The surface this binder covers is formed by a helical stretch and the neighbouring strands of a DUF1330 domain-containing protein from Alphaproteobacteria. The binder is a nanobody, and both chains are numbered sequentially, without an antibody numbering scheme.

Target: MVMRISGFAGVVCAGLLSAACASVGDTAPVAASPAAETAPAYMLVLGQIHDRDAFMAGYASKLAPLYEKYGGTYLAVTGGPSVEILEGDYSAASVVIGKWKNMEAARAFWNSPEYAPLKAARIDNQWGDFDVILVQGLPEPD

Starting binder: QVQLVETGGGLVQPGGSLRLSCTASGFTFSLFFNTWYRQAPGKQRELVAVINVGGGSTNYTDSVRGRFTISRDNTKNMVYLQMNSLKPEDTAVYYCNVGFSDSWGQGTQVTVSS

Backbone model:
């Protein structure tokens, strides 16, 4: 069973030790384990680009400073060989795998105030439709 | 829309070196990740190297790691692939690309043969 502190909108605890005591009912953020914080995170972007020129000009070209700030890099991209489907009926027209230092860094990028308007522009203008999946990787060898 | 031109290929003996160059019209390379791919006859095009956004970190497919180096000259808007210790299995047409573009140049043929 995982205990978790919610929201942090948390509460009142101004002048109280609730965070330390019974609000334990769910409540300080669970500290990430050391292994989780040192493992890379992978962001899988699966879907379709509808307007490639607009996607590149209005969205992708503006990601560089955010990747710099939040530590993102690309590991796998489409643009050359087709995605090879070895089994199953799934078909993805675009596949991108990004790597981040850890899960916390990837979440910080995804939820950043700088990224929010870029995400909204991509969605509101229908430049592309994607499933975006974040997973923790295994620790890297030295 | 995006027009890519690859140059620098040729015939070289095993162990030799070549430097490939890539230019693009319509886009600035430094605003995107940049890639080199290669395609041998009868095979799918495979990713060879990437230079990423941000700090410009690089990565490579395992078969070329330590032998190939991708780099970028932002003042000339050019991307390069330095290929050292070439092997016959590196024989392919090499293509560059910029970001998520699906436009391709003619490529440049690299042939490694004794």
């Amino acid at each position: 069973m995982v205990m978790r502190i919610s929201g942090f909108a948390g509460v009142v605890c101004a002048g109280l030790l609730s965070a330390a005591c019974a609000s334990v009912g769910d409540t300080a953020p669970v500290a990430a384990s050391p292994a989780a914080e040192t493992a890379p995170a992978y962001m899988l972007v699966l879907g379709q680009i509808h307007d490639r020129d607009a996607f590149m000009a209005g969205y992708a070209s503006k990601l560089a400073p955010l990747y710099e700030k939040y530590g993102g890099t690309y590991l796998a991209v489409t643009g050359g060989p087709s995605v090879e489907i070895l089994e199953g009926d799934y078909s993805a027209a675009s596949v991108v795998i990004g790597k981040w230092k850890n899960m916390e860094a990837a979440r910080a990028f995804w939820n950043s105030p700088e990224y929010a308007p870029l995400k909204a522009a991509r969605i509101d203008n229908q430049w592309g439709d994607f499933d975006v999946i974040l997973v923790q990787g295994l620790p890297e060898p030295d | 829309q995006v027009q890519l031109v690859e140059t620098g290929g040729g015939l070289v003996q095993p162990g030799g070196s070549l430097r490939l160059s890539c230019t693009a019209s319509g886009f600035t390379f430094s605003l995107f990740f940049n890639t080199w791919y290669r395609q041998a006859p009868g095979k799918q095009r495979e990713l060879v190297a990437v230079i990423n956004v941000g700090g410009g970190s690089t990565n490579y497919t395992d078969s070329v790691r330590g032998r190939f180096t991708i780099s970028r000259d932002n003042t000339k808007n050019m991307v390069y692939l330095q290929m050292n210790s070439l092997k016959p299995e590196d024989t392919a047409v090499y293509y560059c690309n910029v970001g998520f573009s699906d436009s391709w140049g003619q490529g440049t043929q690299v042939t490694v043969s004794s």

On the target, the helical side presents R52, F55, M56, A60, S61 and A64, while the strands supply I49, T73, Y74 and V77. The nanobody meets them with its three loops, CDR1, CDR2 and CDR3. Every structure here is computed, and every effect comes from a model's assessment of the interface, not from measurement. Each trial makes one or more swaps in the running best, initially the starting binder.

## Trial 1: position 53

Here's what V to N at position 53 does to this binder: it lowers predicted affinity. This CDR2 valine packs against the target's A64, Y67 and Y74, whereas the asparagine variant cannot be placed reliably. A polar amide is probably a poor partner for a methyl group and aromatic rings.

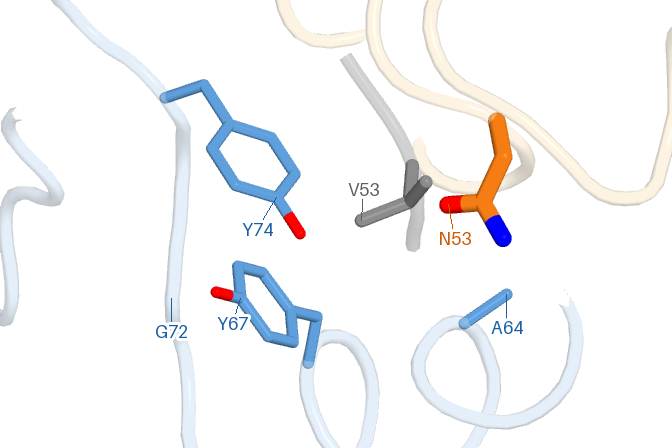
V to N at position 53, overlaid on the earlier pose near A64, Y67 and Y74, with the old side chain gray, the new one orange and target residues blue. In every panel, a dashed line is a polar contact in that particular model; some don't hold up in repeat predictions, and the text doesn't count them.

## Trial 2: position 31

Swapping L to R at position 31 may render the binder less potent at binding the target than the running best, the model predicts. The CDR1 leucine rests on the target's S61; with arginine, no dependable pose emerges. One possible reason is that the new positive charge would lie near the target's K62.

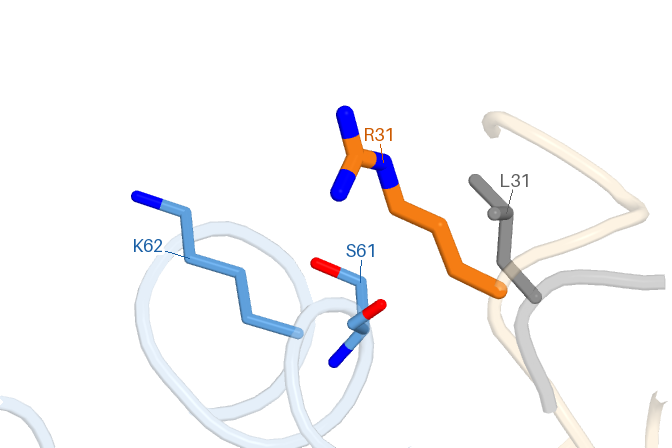
L to R at position 31, overlaid on the earlier pose beside the target's S61 and K62.

## Trial 3: positions 31, 32, 59 and 100

This variant combines L to V at position 31, F to L at position 32, N to R at position 59 and F to G at position 100. Against the target, it is predicted to perform worse than the running best, and its placement is uncertain.

Before the swaps, the binder's L31 touches S61 and its N59 has no steady partner. Its F32 covers the target's M56, A60 and S61, while its F100 packs among I49, F55, A60, Y74 and V96. Removing both rings plausibly strips away much hydrophobic contact, although no single swap can be blamed.

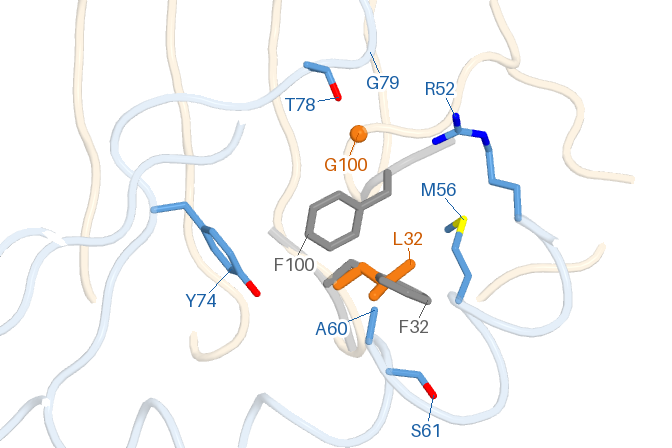
F to G at position 100 and F to L at position 32, overlaid on the earlier pose near the target's M56, A60, S61 and Y74.

## Trial 4: position 102

With D to Y at position 102, the binder's modelled grip on the target loosens. The CDR3 aspartate forms a salt bridge with the target's R52, and the tyrosine variant has no trustworthy pose. A neutral ring cannot replace that charge pairing, which likely explains the loss.

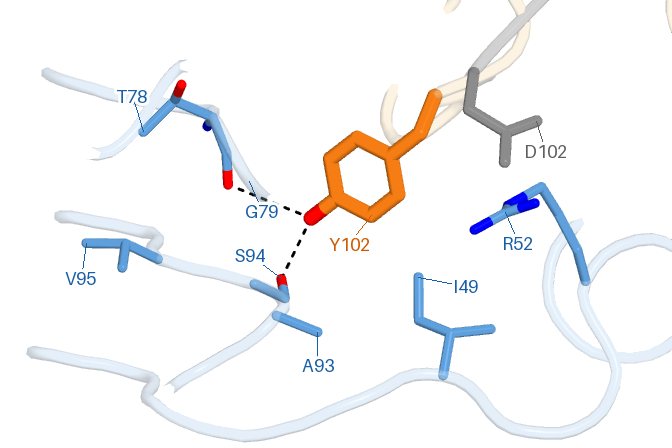
D to Y at position 102, with the target's I49, R52 and S94.

## Trial 5: position 54

If this binder is edited by G to I at position 54, it is expected to bind the target more strongly. Glycine only grazes the target's E68, whereas isoleucine packs against both Y67 and E68. The added hydrophobic surface seems to outweigh the packing lost nearby, between the binder's N52 and target T73 and between the binder's V53 and target Y67. This variant becomes the running best.

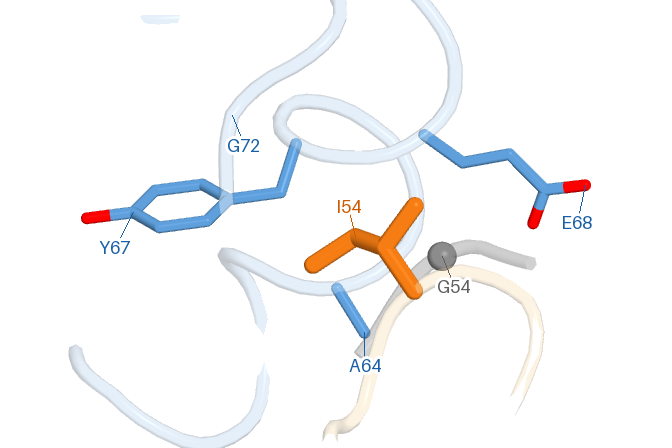
G to I at position 54, beside the target's A64, Y67 and E68.

## Trial 6: positions 33 and 53

Pairing F to L at position 33 with V to Q at position 53 likely disfavors complex formation, and by a large predicted margin. The binder's F33 lies on the target's Y74 and V77, and its V53 on A64 and Y74; the variant finds no secure placement. Glutamine repeats the polar chemistry of trial 1, making it a suspect, but the two effects cannot be separated.

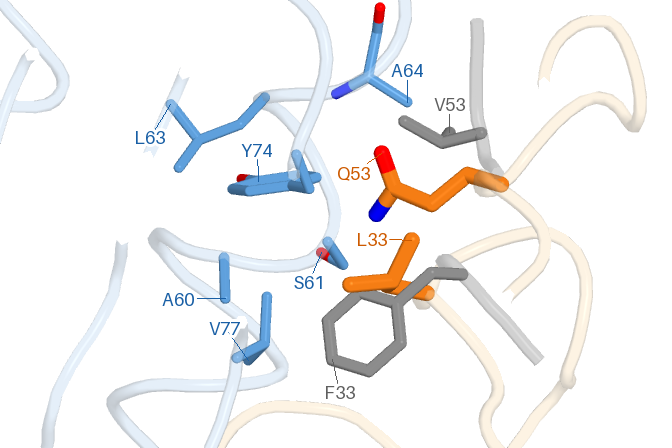
V to Q at position 53 and F to L at position 33, near the target's A64, Y74 and V77.

## Trial 7: position 52

Here's what N to R at position 52 does to this binder: it sharply lowers predicted affinity. The CDR2 asparagine packs on the target's Y74 and hydrogen bonds to its backbone and to T73. With arginine, the model cannot settle on a pose. In the loop as it stands, the longer side chain may be unable to reproduce those close bonds.

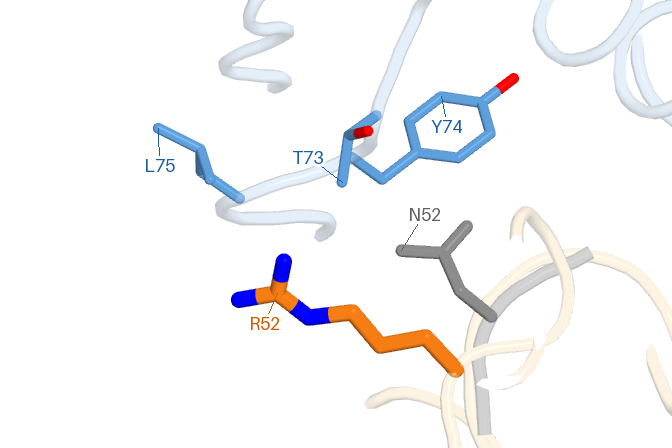
N to R at position 52, by the target's T73, Y74 and L75.

## Trial 8: positions 30, 52, 57 and 101

Together, S to D at position 30, N to D at position 52, S to Y at position 57 and S to G at position 101 may render the binder far less potent than the running best, according to the prediction. No reliable pose remains.

The binder's S30 and S57 only brush the target's A64 and T73, respectively, while its S101 packs on M56. Aspartate at position 52 lacks asparagine's side-chain hydrogen bond donor, which could matter against the target's strand, though the other swaps may contribute.

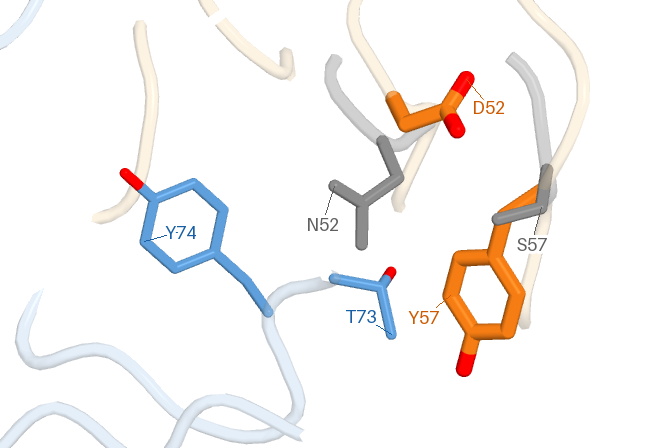
S to Y at position 57 and N to D at position 52, overlaid on the earlier pose near the target's T73 and Y74.

## Trial 9: positions 31, 52, 53 and 99

Here the swaps are L to D at position 31, N to R at position 52, V to P at position 53 and G to P at position 99. Against the target, the variant is predicted to perform better than the running best, and all four are carried forward.

The binder's D31 keeps the contact with target S61. Its P53 keeps A64 but leaves Y74, and its R52 gives up the asparagine's hydrogen bonds, only skimming T73. P99 in CDR3 reaches the target's V77, where glycine had no steady contact. Elsewhere, the binder's V2 gains target M56 as S101 loses it, and I54 leaves Y67 and E68.

The prolines may stiffen their loops usefully, but no swap is isolated. Notice that the arginine that was so costly alone is accommodated in this company.

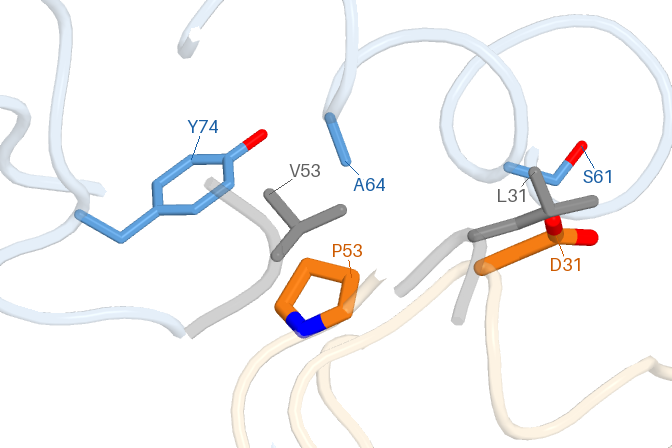
L to D at position 31 and V to P at position 53, with the target's S61, A64 and Y74.

## Trial 10: position 32

With F to L at position 32, the predicted grip on the target loosens greatly. Phenylalanine spans the target's M56, A60 and S61, but leucine retains only S61. Hydrophobicity alone is apparently not enough: the side chain must also have the reach and shape to cover this face of the helix.

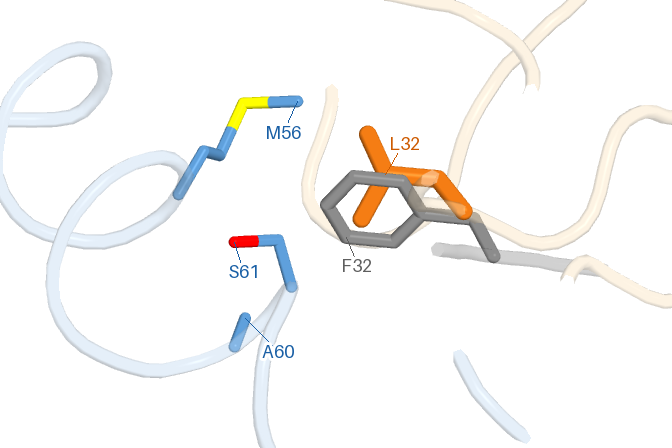
F to L at position 32, against the target's M56, A60 and S61.

## Trial 11: positions 31, 52, 101 and 102

If this binder is edited by D to N at position 31, R to K at position 52, S to Y at position 101 and D to E at position 102, it is expected to bind less strongly.

The binder's N31 adds a hydrogen bond to the backbone of target S61, the backbone of its Y101 bonds to target R52, and its V2 gains D53. However, its K52 has no steady partner, and E102 trades the salt bridge with target R52 for a hydrogen bond to S94. Losing that bridge is a plausible cause, consistent with trial 4, but is not tested separately here.

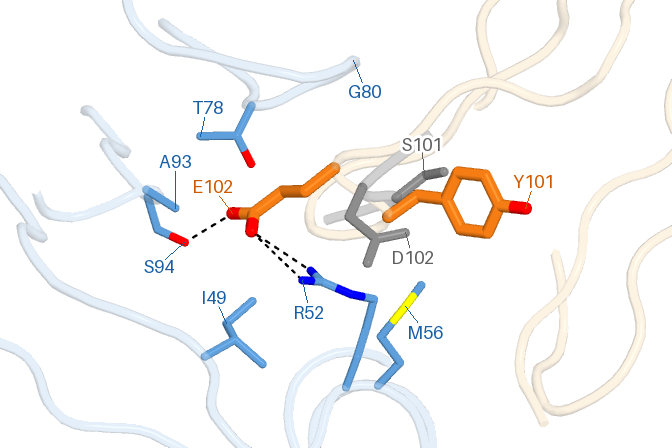
D to E at position 102 and S to Y at position 101, near the target's R52, M56 and S94.

## Trial 12: positions 27 and 32

Combining F to L at position 27 with F to K at position 32 likely disfavors complex formation, with a steep predicted loss. Both CDR1 rings pack on the target's M56, and without them the binder's position is uncertain. Lysine brings a charge to a largely nonpolar patch. Given trial 10, losing F32 could suffice, so the role of F27 stays unresolved.

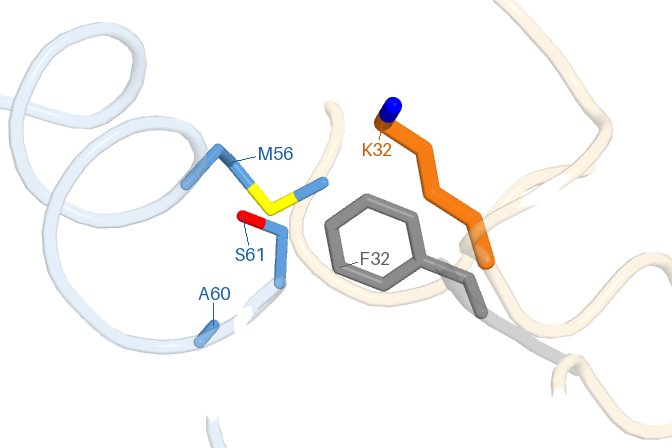
F to K at position 32, with the target's M56, A60 and S61.

## Trial 13: position 57

Here's what S to A at position 57 does to this binder: it leaves predicted affinity about unchanged. Neither side chain makes steady contact with the target, so the hydroxyl seems dispensable. The backbone hydrogen bond from the binder's F100 to target R52 drops out without evident cost. The running best keeps its serine.

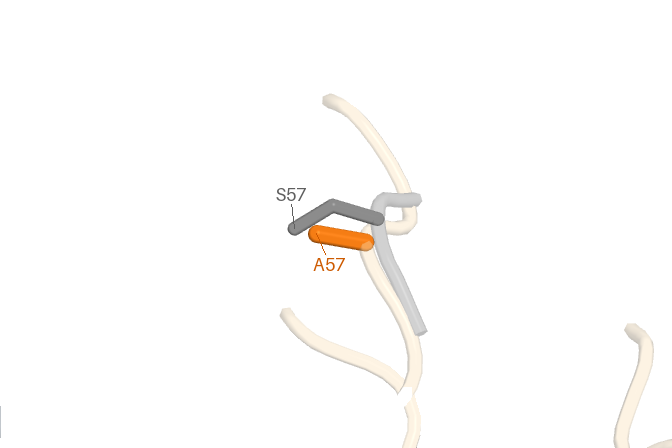
S to A at position 57, with no target residue close enough to draw.

## Trial 14: position 29

Swapping F to V at position 29 may render the binder more potent than the running best, the model predicts. Neither residue at this CDR1 position steadily touches the target, but the binder's V98 now packs on target M56. The effect is presumably indirect, perhaps through how the loops settle. The valine is carried forward.

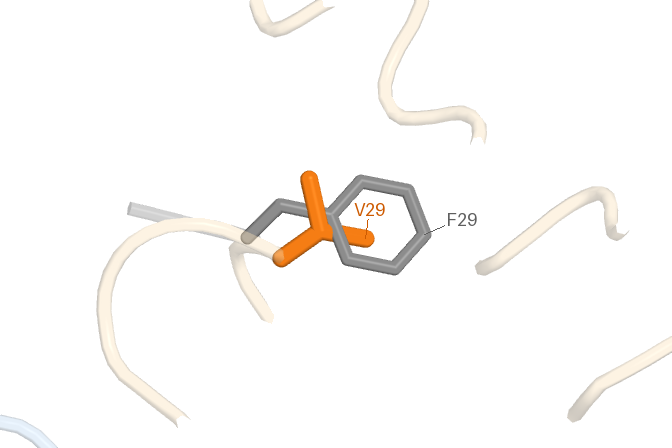
F to V at position 29, with no target residue near enough to appear.

## Trial 15: positions 33 and 54

Against the target, the variant with F to L at position 33 and I to L at position 54 is predicted to perform better than the running best, and it takes over that role.

Both side chains actually touch less: position 33 keeps the target's Y74 but loses V77, and position 54 keeps A64 but loses P65. The binder's V2, F100 and W104 also shed contacts, with D53, V96 and P81 respectively. In exchange, the binder's R52 hydrogen bonds to the backbone of target Y74, and its S101 returns to M56. The pair may let the binder seat better. Leucine at position 33, also present in trial 6, is evidently acceptable in this setting.

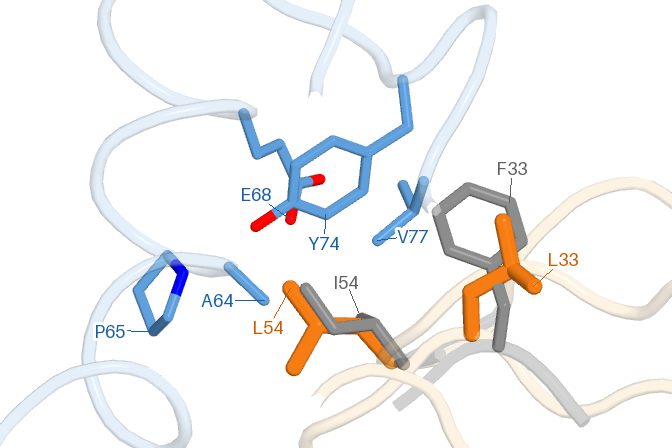
I to L at position 54 and F to L at position 33, near the target's A64, P65, Y74 and V77.

## Trial 16: position 32

With F to W at position 32, the computed grip on the target loosens markedly. Tryptophan keeps the target's M56, A60 and S61 and adds Y74 and V77, while the binder's S101 loses M56. The contacts alone do not explain so large a drop. Since leucine also fares badly, the site probably fits phenylalanine closely, and the larger ring may crowd it.

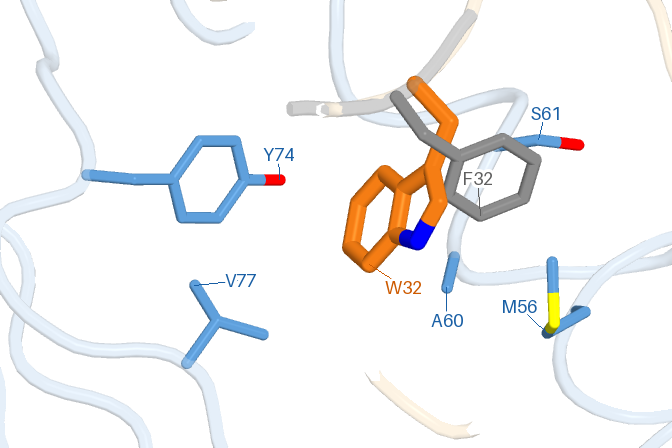
F to W at position 32, among the target's M56, A60, S61, Y74 and V77.

## Trial 17: positions 54 and 101

If this binder is edited by L to I at position 54 and S to Y at position 101, it is expected to bind far less strongly. Isoleucine keeps the target's A64 and regains P65, while tyrosine packs on target R52 instead of the serine's partner, M56. The binder's V98 and F100 also lose M56, and F100 loses I49. This suggests that the bulky tyrosine displaces CDR3, although the swap at position 54 may share responsibility.

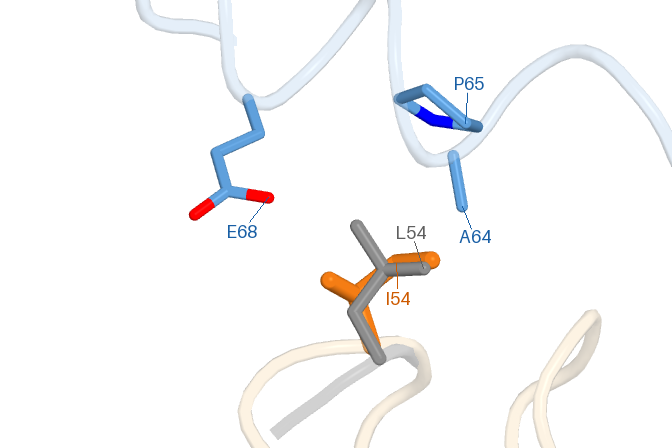
L to I at position 54, beside the target's A64, P65 and E68.

## What this target wants

The best design overall comes from trial 15. It has a confidently modelled interface and is predicted to bind far better than the starting binder, from which it differs by V29, D31, L33, R52, P53, L54 and P99.

Final binder: QVQLVETGGGLVQPGGSLRLSCTASGFTVSDFLNTWYRQAPGKQRELVAVIRPLGGSTNYTDSVRGRFTISRDNTKNMVYLQMNSLKPEDTAVYYCNVPFSDSWGQGTQVTVSS

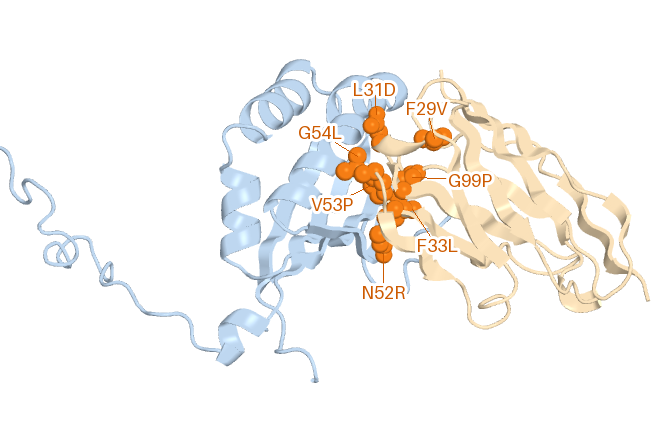
The whole final complex, with the target pale blue, the binder pale orange and the side chains that differ from the start as orange spheres.

The predictions favor a hydrophobic centre built around the target's M56, which the binder's V2, F27, F32, V98, F100 and S101 all touch. Phenylalanine at position 32 is the clearest preference, over both smaller leucine and larger tryptophan. F100 also reaches the target's I49, F55, A60 and V77, though it is never tested alone. Beside this centre, aspartate at binder position 102 is favored for its salt bridge to target R52.

Around the target's A64, Y74 and V77, the favored design uses modest nonpolar side chains: leucine at positions 33 and 54, and proline at 53 and 99. Valine is preferred to phenylalanine at position 29, away from the contact surface. The binder's R52 can bond to the backbone of target Y74, but arginine there is accepted only alongside other swaps.

The predictions argue against polar amides at binder position 53, arginine at 31, loss of the salt bridge at 102 and, less certainly, a bulky residue at 101. Above all, they favor keeping the close fit around the target's M56 over simply adding contacts.